A tryptophan, set in a loop just after a lysine and an aspartate, is the most distinctive residue of this site on the flavin reductase like domain-containing protein of Kandleria vitulina.

The target sequence, possibly one domain of the protein, is: MENLNMDVFTCFSKDWALVTCGEKEDYNTMLIGWGGLGTMWAKPSCTIYIRDSRYTKEYLDKNEYFTVSFFPKGHEKDLGYLGRVSGRDEDKIAHTSLTPMSVNHGMSFKEAKLTLVCKTMYKQRMELSQLSEDMQERFYKDGDLHNMYIAEVVEVIQ

The starting design is a 65-residue minibinder: SFEELMELLRNNPDDAMYVARLVQRSPDLKKEEKKEIAAELAKRSDDFNSDQKDFLINLEDEVEQ

Here is the predicted structure of the unmutated complex.
Amino acid sequence: MENLNMDVFTCFSKDWALVTCGEKEDYNTMLIGWGGLGTMWAKPSCTIYIRDSRYTKEYLDKNEYFTVSFFPKGHEKDLGYLGRVSGRDEDKIAHTSLTPMSVNHGMSFKEAKLTLVCKTMYKQRMELSQLSEDMQERFYKDGDLHNMYIAEVVEVIQ
Amino acid sequence: SFEELMELLRNNPDDAMYVARLVQRSPDLKKEEKKEIAAELAKRSDDFNSDQKDFLINLEDEVEQ
């Protein structure tokens, strides 16, 4: 595993990432702004948080692998568009300048500066009772909970 | 620039996420300008889905630091 040089506190919240799941003929992608990189169960790990309502969750629940891709400056409009739109429509990528690219176990994009190929080790829907009342009210008033996916990073593509 | 970002917000309501992204990455914006853009974005929050609201929270927390 090559060394990654990332600011782990801002790589998701300020740089954002795409989570992509599925294969060339049937995949889905969505924008994420929360996540984690670290070590879990003696493996390099990537953690993502996906709300119940996201179509990509259906892919994540059916597949062992997903990718997390990070982009250089200049793709903000495409990423913002992908964060706004939702659903099964393959046309959403066609409304961007991003070029789909097959990788081991999934899909990424030619324009990505970094792609993590991830194999899910654990998933858990969050429990409201484990959050303070302020956190429940601020983030989960509508009942659309996050699901946590902890995955091994099995390949790094730069 | 601040004026360009405000014009984008006013003229392109669907570009809210793009504007939030640009504010986060813009070193030339003053703190008060970022606050004004964040306030404008907050006025539109009823139109946002849960993920869009999450991205706005990231921006609001950053602006208040």

All structures and binding changes here are computed, not measured. Substitutions are always in the binder, and numbered residues belong to the target unless I assign them to the binder.

Consider R21H in helix 2 with S50N in helix 4. The starting design has no reliable placement, so neither old residue has known partners. Predicted affinity rises greatly, and both substitutions are kept. The histidine hydrogen-bonds to the backbone of Lys14 and Asp15 and rests against Trp16, Glu76 and Leu79. The asparagine meets Arg51 and hydrogen-bonds to Asp142 and Asp144. Each plausibly anchors its helix, though their contributions are inseparable.

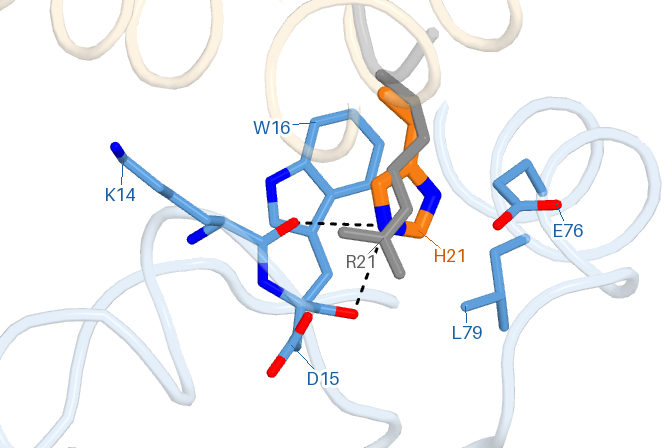
R21H, old side chain gray and new orange, with target Lys14, Asp15, Trp16, Glu76 and Leu79 in blue. Here and below, any dashes link polar atoms that lie close in one sampled model; the text counts only contacts that most of the models share.

P27L and Q52F replace a loop proline that grazes Lys73 and a helix 4 glutamine that brushes Gly83 and Arg84. This candidate is predicted to underperform the running best. It cannot be placed confidently, so no contacts explain the loss.

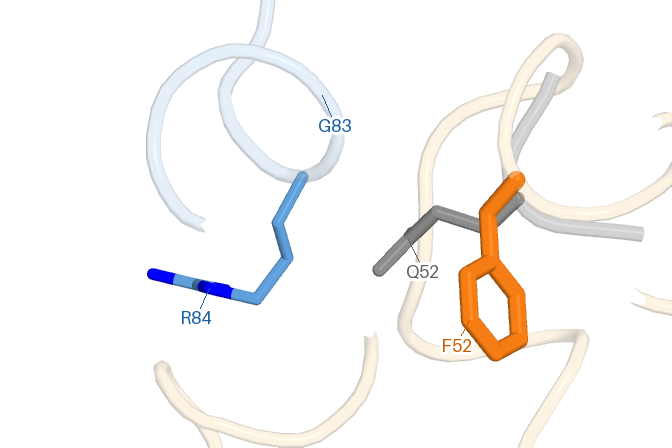
Q52F with target Gly83 and Arg84.

A20R and F55L change a helix 2 alanine that just reaches Trp16 and a helix 4 phenylalanine lying against Trp16, Leu31, Ile32 and Gly33. The modelled grip weakens. The arginine leans on Trp16, but the leucine retains only Trp16 and Leu31. Poorer coverage of this nonpolar patch is a likely cost.

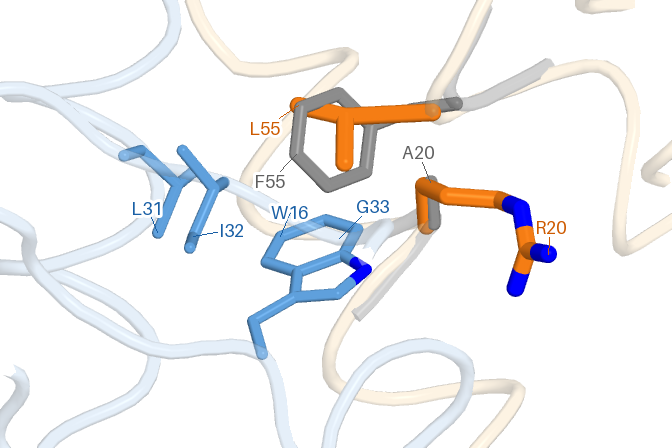
F55L and A20R with target Trp16, Leu31, Ile32 and Gly33.

L22N and R25K both lie in helix 2. The leucine rests on Glu76, while the arginine forms salt bridges with Asp15 and Glu76 and hydrogen-bonds to the Phe71 backbone. The result is a predicted affinity loss, with no dependable pose. Lysine keeps the charge but may not reproduce arginine's spread of hydrogen bonds; the missing leucine could also matter.

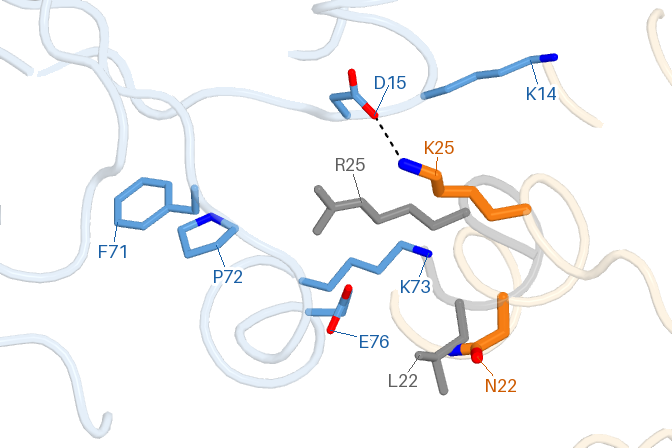
R25K and L22N with target Asp15, Phe71, Lys73 and Glu76.

A20I and N58D alter the alanine skimming Trp16 and a helix 4 asparagine that touches and hydrogen-bonds to Trp34. Computed binding moves sharply upward, and both are carried forward. Isoleucine now packs against Trp16, and aspartate preserves the Trp34 contacts. Burying more of the Trp16 ring probably helps, as may a charged hydrogen-bond acceptor at Trp34.

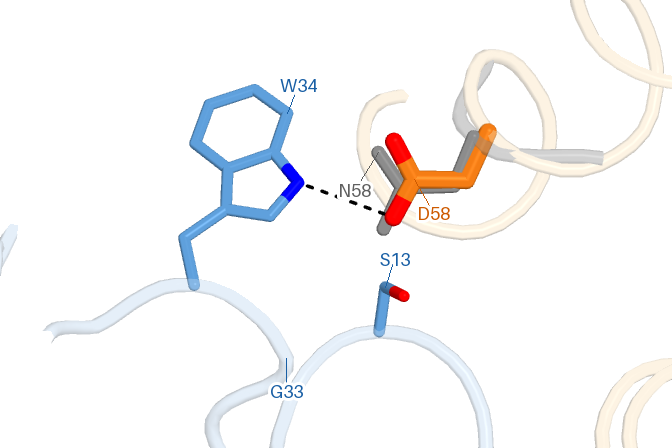
N58D with target Ser13, Gly33 and Trp34.

R25E, N49Y and E62L replace the arginine bridging Asp15 and Glu76, a loop asparagine grazing Arg54, Gly83 and Arg84, and a helix 4 glutamate paired with Lys14. The predicted consequence is a large loss. The new glutamate pairs with Lys73 but sits near the negative Asp15, the tyrosine makes only glancing contact, and the leucine finds no steady partner. Disrupted charge pairing is the likely cause.

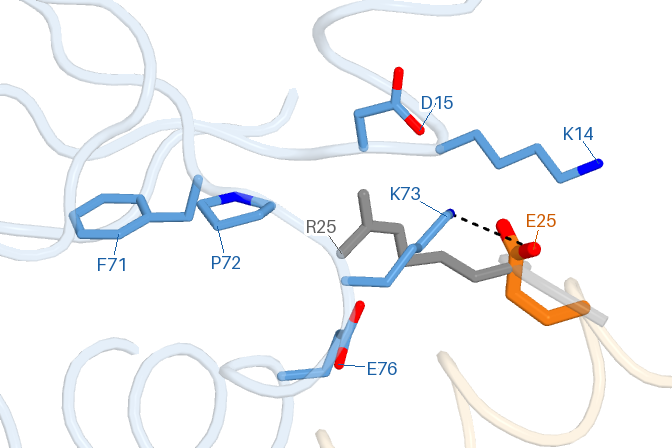
R25E with target Asp15, Lys73 and Glu76.

Take I20L and H21N, at the isoleucine on Trp16 and the histidine bonded to the Lys14 and Asp15 backbone. Predicted affinity is about unchanged, and the running best stands. Both new residues contact Trp16, but asparagine lacks the histidine's hydrogen bonds. New bonds from binder Arg25 to the Asp15 and Pro72 backbone may compensate.

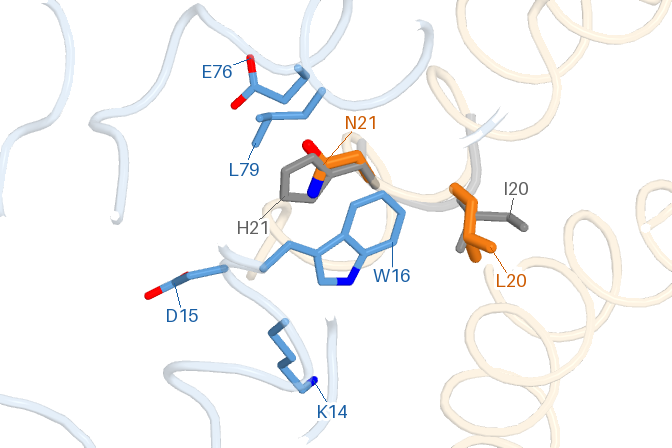
H21N and I20L with target Lys14, Asp15, Trp16 and Glu76.

I20A and H21L change the same two neighbours of Trp16. This candidate is predicted to fall far short of the running best. Alanine hardly reaches the ring, while leucine keeps the histidine's packing but cannot hydrogen-bond through its side chain. I suspect the binder needs bulk at 20, polarity at 21, or both.

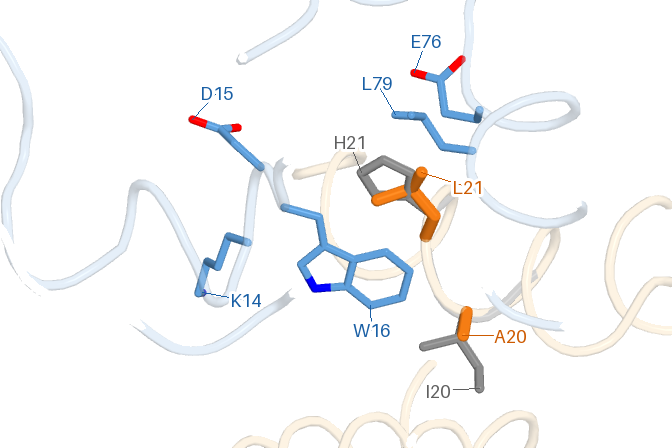
H21L and I20A with target Trp16, Glu76 and Leu79.

L22Y and Q52H replace the leucine on Glu76 and the glutamine brushing Gly83 and Arg84. This form is expected to hold the target much less tightly. The histidine gains a bond to the Gly83 backbone and leans on Arg84, whereas the tyrosine scarcely meets Glu76. The ring may fit poorly there, but the contacts do not explain so large a drop.

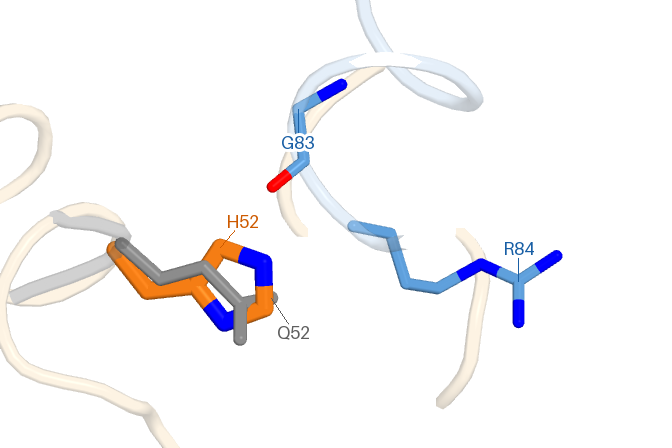
Q52H with target Gly83 and Arg84.

L22I, D51P and F55L alter that same leucine, a helix 4 aspartate bridging Arg51 and Arg54, and the phenylalanine on the nonpolar patch. Predicted affinity suffers a large loss, and no reliable pose emerges. Proline removes the charge and may disturb the helix, though either other substitution could contribute.

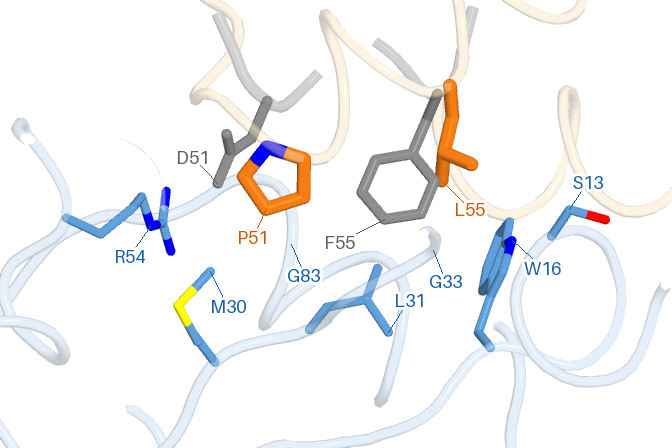
F55L and D51P with target Trp16, Leu31, Gly33 and Arg54.

D15E lengthens a loop aspartate that grazes Lys77, and Q24M replaces a helix 2 glutamine lying against Lys14. Modelled binding moves neither clearly up nor down, and neither is adopted. Both new side chains keep their predecessors' contacts, which fits the tie.

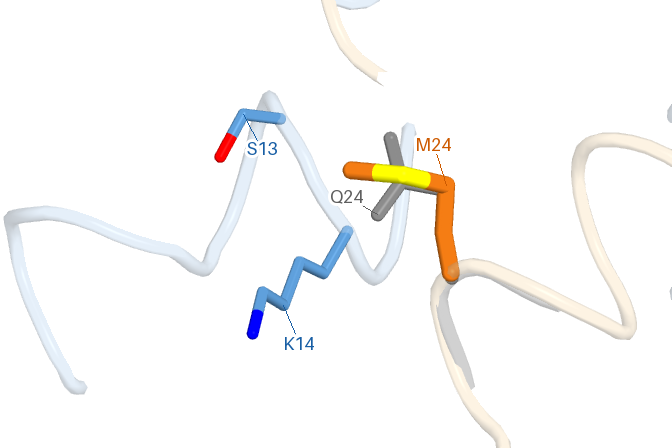
Q24M with target Ser13 and Lys14.

H21K, L22R and Q24E put charges in place of the backbone-bonded histidine, the leucine on Glu76 and the glutamine on Lys14. The computed effect on binding is a loss. Lysine bonds to the Ser13 and Lys14 backbone but misses Leu79, arginine has no stable partner, and glutamate only skims Ser13 and Lys14. Binder Ile20 also loses its Trp16 packing, suggesting a less snug helix 2.

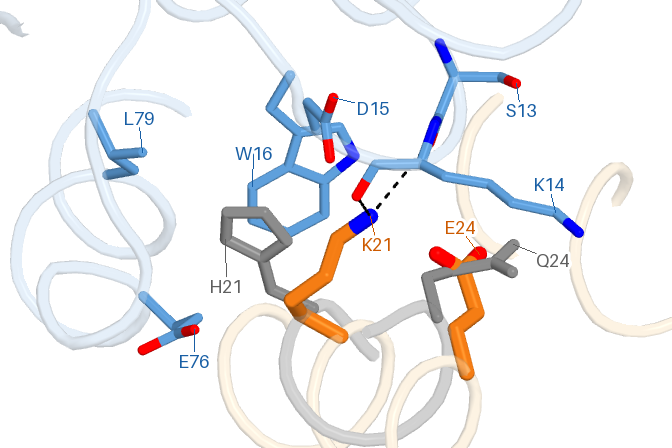
H21K and Q24E with target Ser13, Lys14, Trp16 and Leu79.

Consider P27E, R44L and D61E. The loop proline and helix 3 arginine have no steady target contact, while the helix 4 aspartate pairs with Arg138. Predicted affinity is raised, and all three join the running best. Binder Glu27 forms a salt bridge with Lys73, binder Glu61 keeps Arg138, and the leucine stays off the interface. The added charge pair is a plausible contributor.

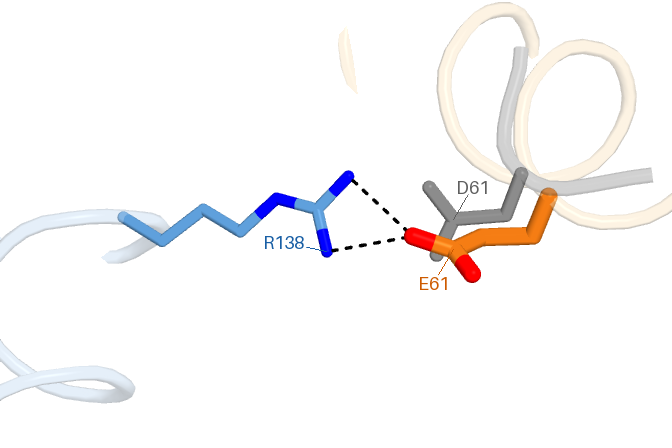
D61E with target Arg138.

D14W, Q24W and D58L replace a loop aspartate against Arg84, the glutamine on Lys14 and the aspartate bonded to Trp34. The candidate underperforms the running best in the prediction. Binder Trp14 keeps only its backbone bond to Arg84, binder Trp24 reaches Lys14 and Trp16, and the leucine meets Ser13 instead of Trp34. Losing the Trp34 bond, along with the bridge from binder Glu62 to Lys14, may outweigh the added packing.

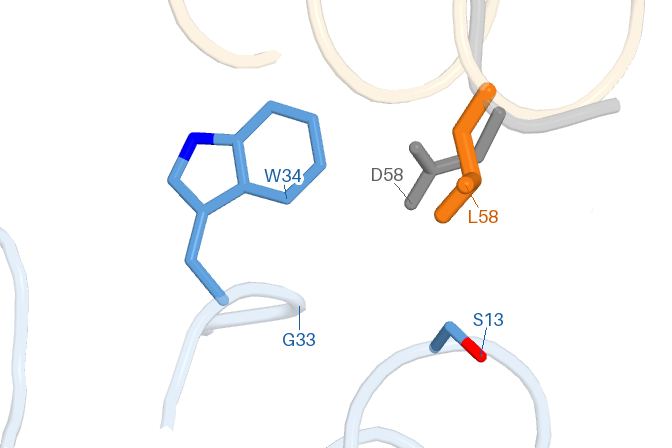
D58L with target Ser13, Gly33 and Trp34.

M17Y and N49D change a helix 2 methionine lying across Trp16, Gly80 and Gly83, and the loop asparagine near Arg54. The modelled grip is far weaker. Yet tyrosine adds Leu31 and Arg84 as partners, and aspartate forms a salt bridge with Arg54. Binder His21 loses Leu79, perhaps because the ring shifts the helix, but the contacts leave this largely unexplained.

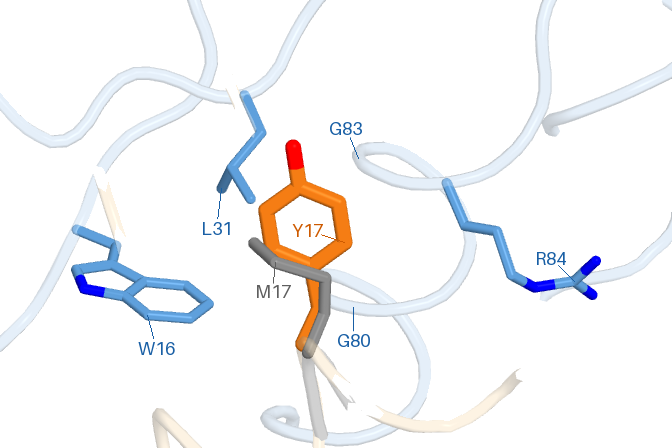
M17Y with target Trp16, Leu31, Gly80, Gly83 and Arg84.

I20Y, R25Y and Q52E replace the isoleucine on Trp16, the arginine bridging Asp15 and Glu76, and the glutamine brushing Arg84. A large predicted loss follows. Binder Tyr20 stays on Trp16, binder Tyr25 hydrogen-bonds to Lys14 and Asp15, and the glutamate rests on Arg84. Those neutral hydrogen bonds probably cannot replace the arginine's salt bridges.

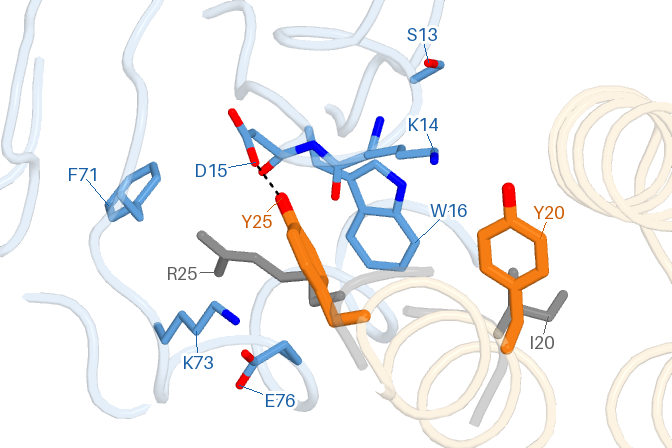
R25Y and I20Y with target Lys14, Asp15, Trp16 and Glu76.

I20L and Q24M revisit the isoleucine on Trp16 and the glutamine on Lys14. Computed binding moves upward, and both are kept. Their partners are unchanged, while binder His21 gains packing on Asp15 and binder Glu27 loses its Lys73 bridge. Each appeared earlier in a tie, alongside a different substitution. A better nonpolar fit is possible, but the contacts do not settle it.

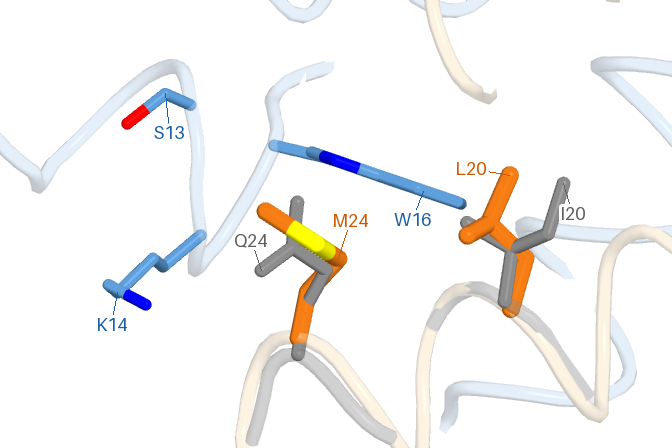
Q24M and I20L with target Ser13, Lys14 and Trp16.

N49E, Q52N and E61Q alter two residues that graze Gly83 and Arg84, plus the glutamate paired with Arg138. The predicted consequence is a large loss. The new glutamate has no steady partner, the asparagine only brushes Gly83, and the glutamine holds Arg138 by a hydrogen bond alone. Giving up that salt bridge seems the likeliest cost.

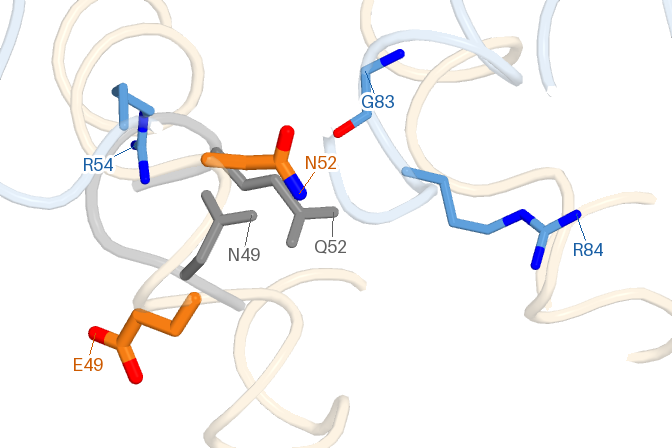
Q52N and N49E with target Arg54, Gly83 and Arg84.

The best design overall carries A20L, R21H, Q24M, P27E, R44L, S50N, N58D and D61E. It has a confidently modelled interface and is predicted to bind far better than the start.

Its sequence is: SFEELMELLRNNPDDAMYVLHLVMRSEDLKKEEKKEIAAELAKLSDDFNNDQKDFLIDLEEEVEQ

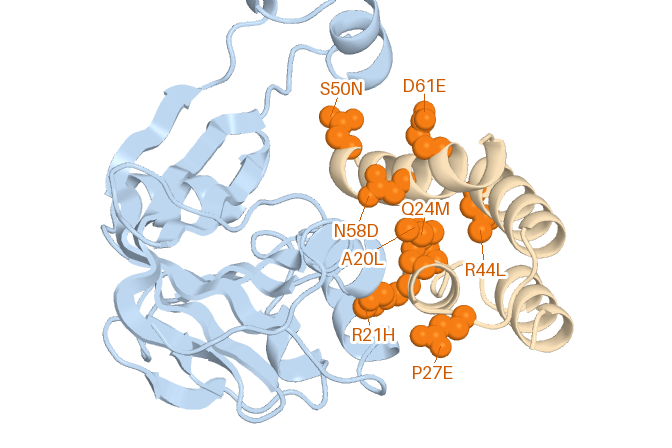
The final complex, target pale blue and binder pale orange, with side chains that differ from the start as orange spheres.

The predictions favor two binder helices that surround Trp16 with nonpolar side chains and meet the nearby charges with their opposites. On helix 2, that means methionine at 17, leucine or isoleucine at 20, and histidine at 21 to combine packing with backbone hydrogen bonds, although asparagine appears tolerable. Leucine at 22 and methionine at 24 cover Glu76 and Lys14, and arginine at 25 bridges Asp15 and Glu76.

On helix 4, they favor asparagine at 50 for Asp142 and Asp144, phenylalanine at 55 for the nonpolar patch, and a hydrogen-bond acceptor at 58 for Trp34. Acids at 51, 54, 61 and 62 engage the basic side chains of Arg51, Arg54, Arg138 and Lys14 between them.

Because substitutions came in groups, the warnings are inferences too. The predictions disfavor replacing the binder's Arg25 or Leu22, shrinking its Phe55, or neutralizing its paired acids. They also discourage adding contacts around Gly83 and Arg84 from binder positions 17, 49 and 52, where every candidate with a substitution is predicted to bind less well.